Mutating a nanobody against ferredoxin

The target is a ferredoxin from Bacteroidota: MLYLHRKGKLSIDIKEDMAIKITDECINCGACEPECPNNAIYDAGSAWRFSDGTNLRGIIDFGATQVDAEAVQDAVSDEYYYIVSDKCTECKGFHDEPQCAAVCPVDCCVDDEDVRETETELLEKKAWLHQEG

The starting nanobody, numbered sequentially along its chain, is: QVQLQESGGGLVQAGGSLRLSCAASGNLDNILLEGWYRQAPGKERELVAGIVRGIPTVYADSVKGRFTISRDNAKNTVYLQMNSLKPEDTAVYYCAVTRLSPDSSYEKELYWGQGTQVTVSS

Structure prediction before any mutation:
Amino acid sequence: MLYLHRKGKLSIDIKEDMAIKITDECINCGACEPECPNNAIYDAGSAWRFSDGTNLRGIIDFGATQVDAEAVQDAVSDEYYYIVSDKCTECKGFHDEPQCAAVCPVDCCVDDEDVRETETELLEKKAWLHQEG
Amino acid sequence: QVQLQESGGGLVQAGGSLRLSCAASGNLDNILLEGWYRQAPGKERELVAGIVRGIPTVYADSVKGRFTISRDNAKNTVYLQMNSLKPEDTAVYYCAVTRLSPDSSYEKELYWGQGTQVTVSS
Repeated sequence: MLYLHRKGKLSIDIKEDMAIKITDECINCGACEPECPNNAIYDAGSAWRFSDGTNLRGIIDFGATQVDAEAVQDAVSDEYYYIVSDKCTECKGFHDEPQCAAVCPVDCCVDDEDVRETETELLEKKAWLHQEG
Repeated sequence: QVQLQESGGGLVQAGGSLRLSCAASGNLDNILLEGWYRQAPGKERELVAGIVRGIPTVYADSVKGRFTISRDNAKNTVYLQMNSLKPEDTAVYYCAVTRLSPDSSYEKELYWGQGTQVTVSS
């Protein structure tokens, strides 16, 4: 945004959490996929579902919309492994750091500056994905 | 630190074969990728084949079925067997290793060999 272009900022104790994305530096090795606790990572061209690796079933609410958790969704990328941001919690509640970034040999799992979520929001998403409570 | 020494490059006729070797020494803990890259004149360096966490996993589409990456664990040496060579395979081939930094749970270190020339004549 304009804010980021116009000034450096002192970033010390407050960092807004951002969703993780896979860049075009990906070598399609698949090392990241099994490390995701929410099954948010998919092979290039693969369709995805909210229900994959979660406890979501049937018609579910997410924000102002409803989706069928078991409905097939179009692949986000046909060229690279990809992360479904609606299933990504940045590993909050499971690990201290995103595990996909830790295992990636080429560092293509990076912050997505366009998708910002607070730790509270990520923990609520975790509870929602796994139907905790 | 990791040191990488390539060998096996040279001139070969189209349809021929070469085997490249990359001997690794130094601190070989926590290796994430052992790979062969190549760079033709005026082109960007590209990954040709890679062993990810000890398993041959990645090949560029242009070399699938012709090139095979393998590793001799006792010698800490990675091989690239290149069969059915084409003039477009002409490039400098570089061995590369990425490893997890000993001081971090997520920072990576990238090491390169000096490169070995492969020239495929038509």

Every structure and binding effect described here is computed, not measured.

1. Problem: The binder's L33 grazes target I27, P105 and V106, its V58 rests on target C29, and its T98 hydrogen-bonds to the target's P105 backbone. Could L33I, V58Y and T98M loosen its grip? Solution: Yes, the predicted grip loosens sharply, leaving no reliable pose. The larger side chains at 58 and 98 may not fit. The starting design stays.

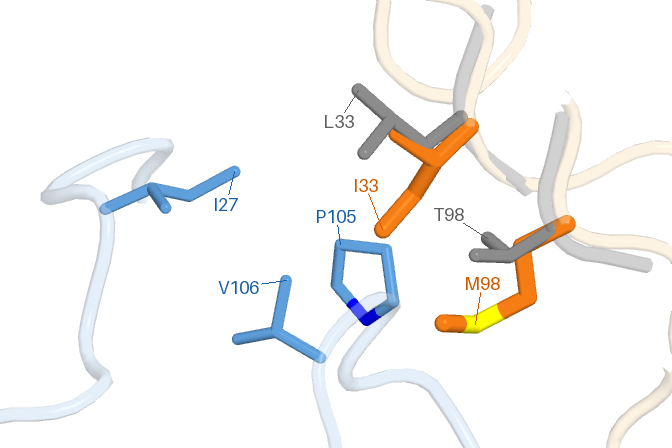
L33I and T98M overlaid on the earlier pose near target I27, P105 and V106, with old side chains gray, new ones orange and target residues blue. Here and below, any dashes link polar atoms that lie close in one sampled model; the discussion ignores those that don't recur across predictions.

2. Problem: Binder V52 lies against target C29, which binder T57 only brushes. Gain, loss or no change from V52A and T57P? Solution: A large predicted loss, with no dependable placement. Alanine offers less nonpolar surface, and proline may distort CDR2. Both are dropped.

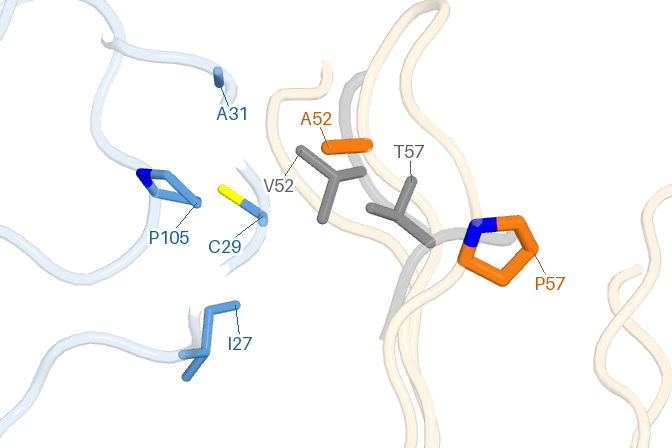
V52A and T57P near target C29 and A31.

3. Problem: Binder L32 sits on target P105, and binder V58 on target C29. Explain what L32V and V58I do to binding. Solution: They severely impair predicted binding, leaving the pose uncertain. Both preserve nonpolar character, so exact shape may matter. Neither is kept.

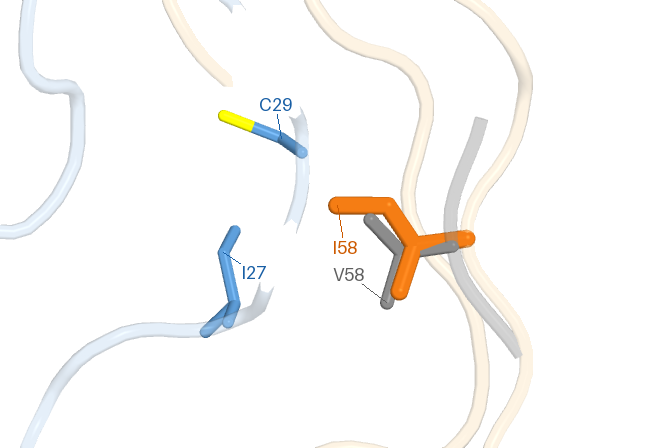
V58I overlaid on the earlier pose beside target I27 and C29.

4. Problem: Binder V52 and V58 meet target C29. Binder K108 hydrogen-bonds to the backbone of target A101, A102 and C104 and forms a salt bridge with D107. What's the verdict on V52M, V58M and K108H? Solution: Unfavorable: much weaker predicted binding and no trustworthy pose, so the variant is discarded. Histidine, shorter and mostly neutral, probably cannot replace lysine, though the methionines may also hurt.

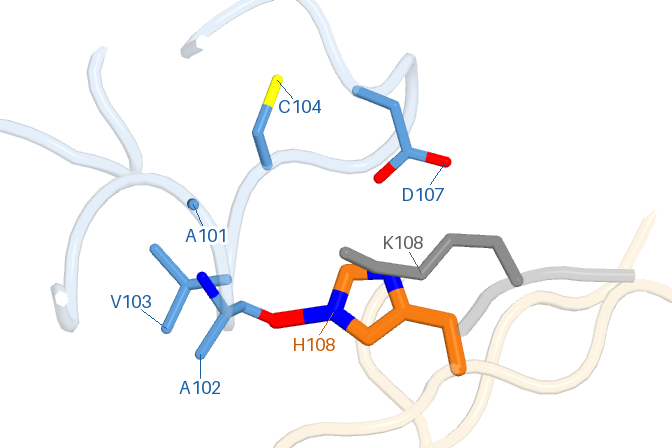
K108H beside target A101, A102, C104 and D107.

5. Problem: Binder L32 and T98 contact target P105, while binder R53 skims target A31 and E35. Claim: the L32Y, R53N, T98R variant and the best design so far bind about equally. True or false? Solution: False; the variant is predicted to bind far worse, without a settled pose, and is dropped. Tyrosine and arginine may crowd P105.

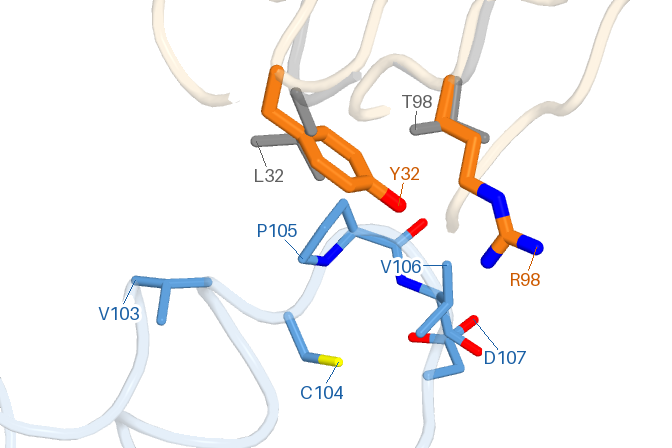
L32Y and T98R overlaid on the earlier pose around target P105.

6. Problem: Binder L33 lightly touches target I27, P105 and V106, as binder R53 does target A31 and E35. Does the L33V, R53K variant lose affinity? Solution: Yes, much of the predicted affinity is lost, along with any clear pose. Such faint contacts do not explain it. The starting design stays.

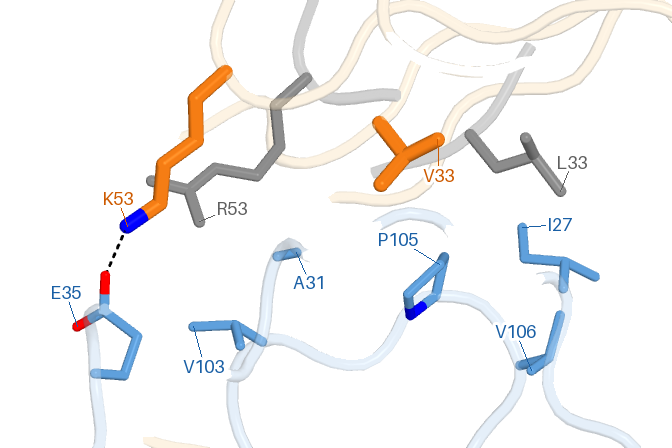
L33V and R53K near target I27, A31, E35 and P105.

7. Problem: Binder L32 rests on target P105, L33 grazes that same patch, and binder S105 brushes target A102. Could L32N, L33R and S105G cost the binder some grip? Solution: Yes, the modelled grip loosens greatly and the placement becomes unreliable. Polar replacements for the leucines probably suit this nonpolar patch poorly. None is kept.

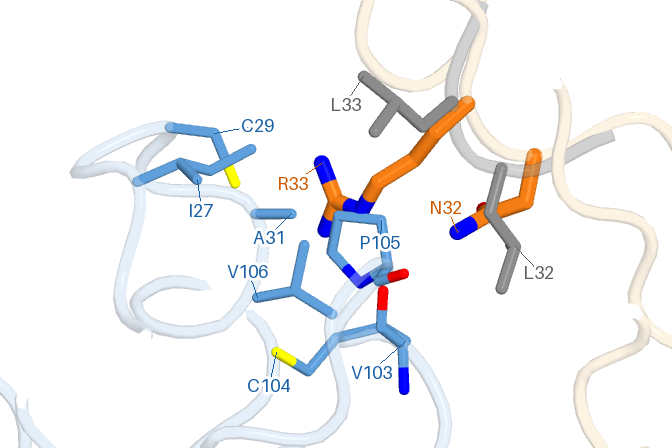
L32N and L33R overlaid on the earlier pose near target I27, P105 and V106.

8. Problem: Binder V52 contacts target C29, and binder K108 engages target D107 and the nearby backbone. Gain, loss or no change from V52W and K108H? Solution: A large predicted loss, with no credible pose. Tryptophan may be too bulky, and histidine likely forfeits the salt bridge. Both are dropped.

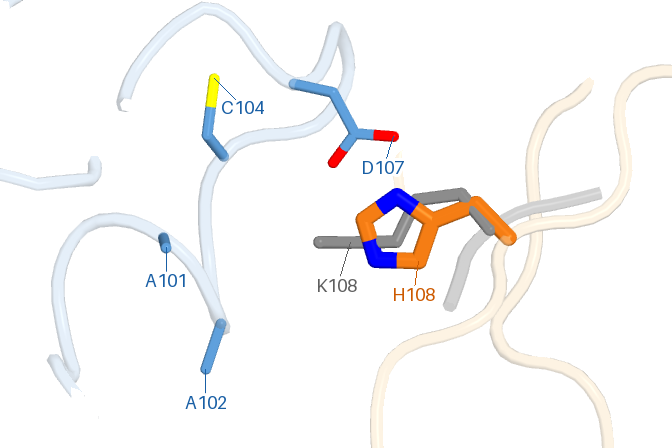
K108H overlaid on the earlier pose beside target A101, A102, C104 and D107.

9. Problem: Binder V52 rests on target C29, and binder K108 reaches target A101, A102, C104 and D107. Explain what V52I and K108T do to binding. Solution: They badly impair predicted binding, and no firm pose emerges. Threonine lacks lysine's reach and charge, a plausible cause, although V52I is not tested alone. The starting design stays.

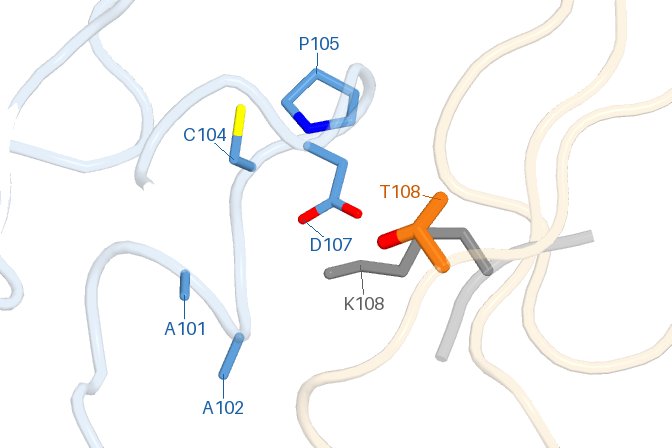
K108T beside target A101, A102, C104 and D107.

10. Problem: Binder I55 has no lasting contact, T98 hydrogen-bonds to the target's P105 backbone, and Y106 skims target A102 and D107. What's the verdict on I55V, T98V and Y106W? Solution: Favorable: stronger predicted binding. V55 settles on target C29 and A31, V98 on P105, and W106 on E97 and A102. The added packing seems to outweigh the lost hydrogen bond, though no single mutation can be credited. This becomes the best design so far.

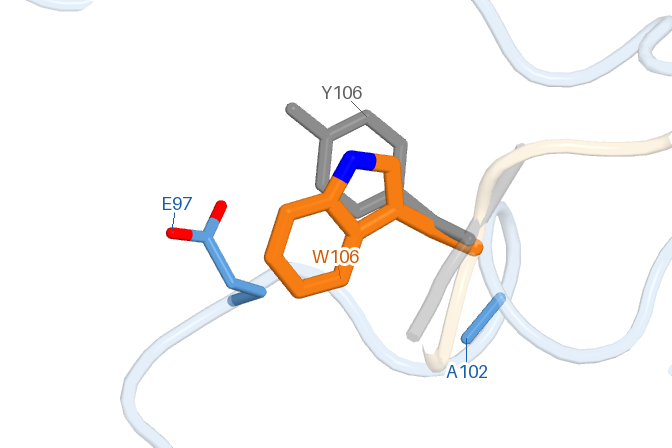
Y106W beside target E97 and A102.

11. Problem: Binder L100 and S101, in CDR3, make no consistent target contact. Claim: the L100Y, S101K variant and the best design so far bind about equally. True or false? Solution: False; the variant is predicted to bind better. Y100 hydrogen-bonds to the target's A102 backbone, the likeliest reason. K101 finds no steady partner, though its charge might suit this acidic target. Both carry forward.

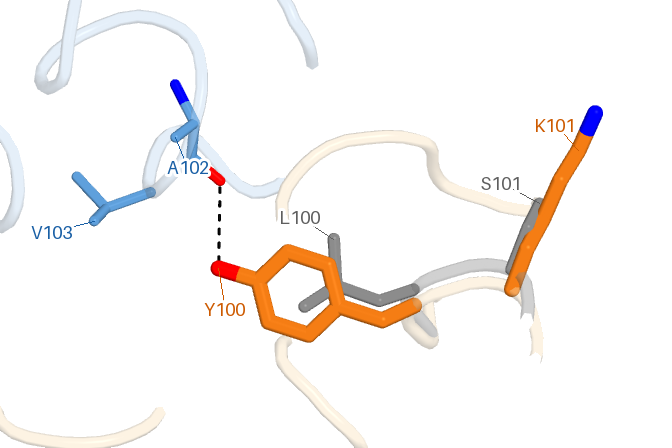
L100Y and S101K near target A102 and V103.

12. Problem: Binder N30 has no stable contact, and binder W106 now rests only on target A102. Does the N30G, W106Y variant lose affinity? Solution: No, it gains predicted affinity. The restored Y106 lies against target E97, A101 and A102, while G30 remains out of contact. Tyrosine may fit better in this setting, or glycine may help CDR1 bend. Both carry forward.

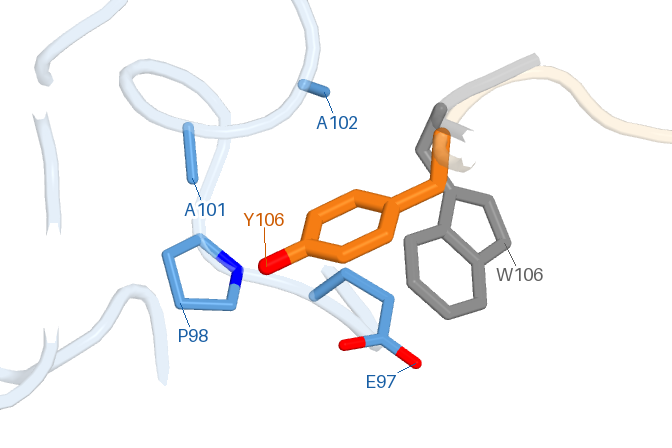
W106Y beside target E97, A101 and A102.

13. Problem: Binder V55 covers target C29 and A31, and binder Y106 covers target E97, A101 and A102. Could V55F and Y106D weaken the grip? Solution: Yes, the predicted grip loosens drastically, with no convincing pose. Aspartate removes the ring and may repel E97, while phenylalanine may be too large. Neither is kept.

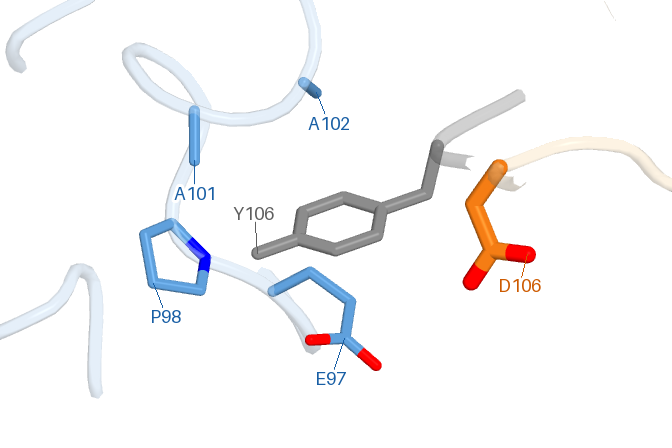
Y106D overlaid on the earlier pose beside target E97, A101 and A102.

14. Problem: Binder V98 now just grazes target P105. Binder K108 hydrogen-bonds to the backbone of target A101 and A102, leans on C104 and pairs with D107. Gain, loss or no change from V98W and K108W? Solution: A large predicted loss, with the pose unresolved. The tryptophans probably crowd the site, and neither supplies lysine's charge. Both are dropped.

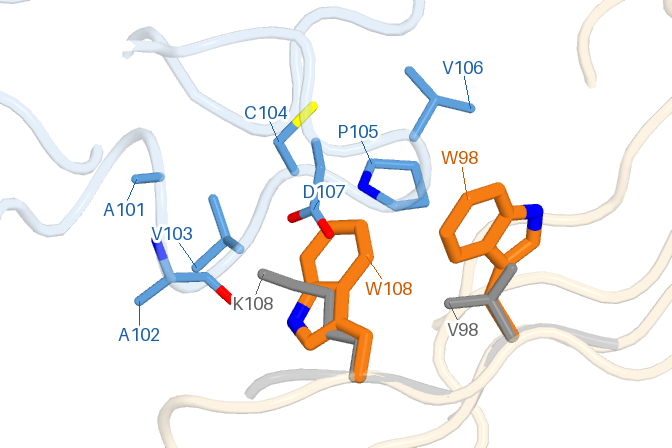
V98W and K108W overlaid on the earlier pose near target A102, P105 and D107.

15. Problem: Binder L32 sits on target P105, Y100 hydrogen-bonds to the target's A102 backbone, and Y106 meets target E97, A101 and A102. Explain what L32I, Y100F and Y106L do to binding. Solution: They greatly impair predicted binding. I32 keeps P105, and K108 regains a hydrogen bond to the C104 backbone, but F100 only brushes A102 and L106 loses A101. The missing hydroxyl at 100 and ring at 106 are the likely causes. None is kept.

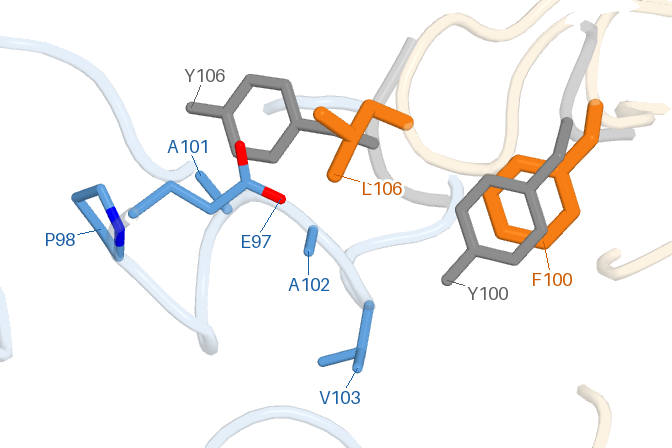
Y100F and Y106L near target E97, A101 and A102.

16. Problem: Binder Y100 hydrogen-bonds to the target's A102 backbone, while binder K101 has no steady partner. What's the verdict on Y100L and K101S? Solution: Unfavorable: weaker predicted binding, so both are dropped. L100 merely skims A102, and S101 makes no lasting contact. This reversal of variant 11 again suggests that the tyrosine's hydrogen bond matters.

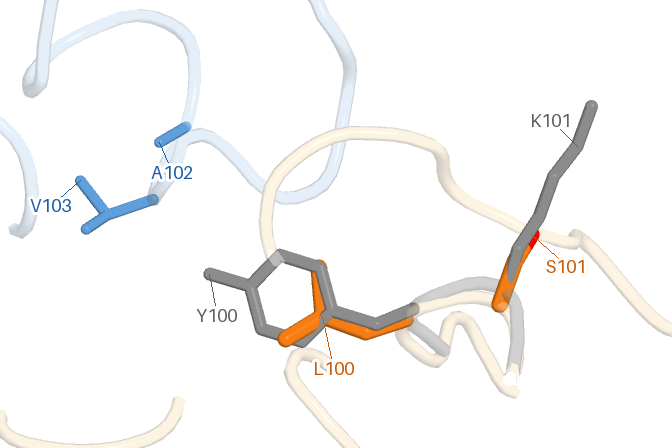
Y100L and K101S near target A102 and V103.

The best design overall is variant 12, which carries N30G, I55V, T98V, L100Y and S101K. It is predicted to bind far better than the start, with a confidently modelled interface.

Its sequence is: QVQLQESGGGLVQAGGSLRLSCAASGNLDGILLEGWYRQAPGKERELVAGIVRGVPTVYADSVKGRFTISRDNAKNTVYLQMNSLKPEDTAVYYCAVVRYKPDSSYEKELYWGQGTQVTVSS

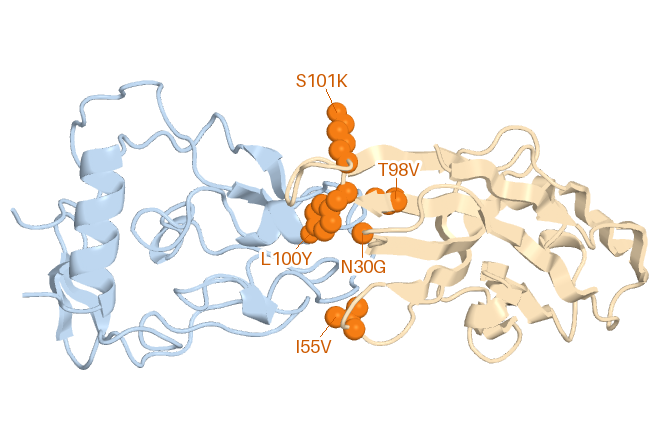
The final complex, with the target pale blue, the binder pale orange and side chains that differ from the start as orange spheres.

The predictions favor nonpolar side chains of modest size against the target's loops: binder L32 and L33 on P105, framework L47 on I27, and V52, V55 and V58 around C29, with V55 also reaching A31. Binder position 98 appears to suit a small, branched residue such as valine.

Around the target's short helix, they favor binder Y100 for its hydrogen bond to the A102 backbone, and an aromatic ring at 106 over E97, A101 and A102. They also favor K108, whose long, charged side chain bonds to the backbone of target A101 and A102 while pairing with D107.

The predictions argue against replacing binder K108, adding bulk at 52, 55, 58 or 98, putting polar residues at 32 and 33, or placing an acid near target E97. Even some conservative pairs fare badly. Because every variant combines mutations, each preference for a single position remains an inference.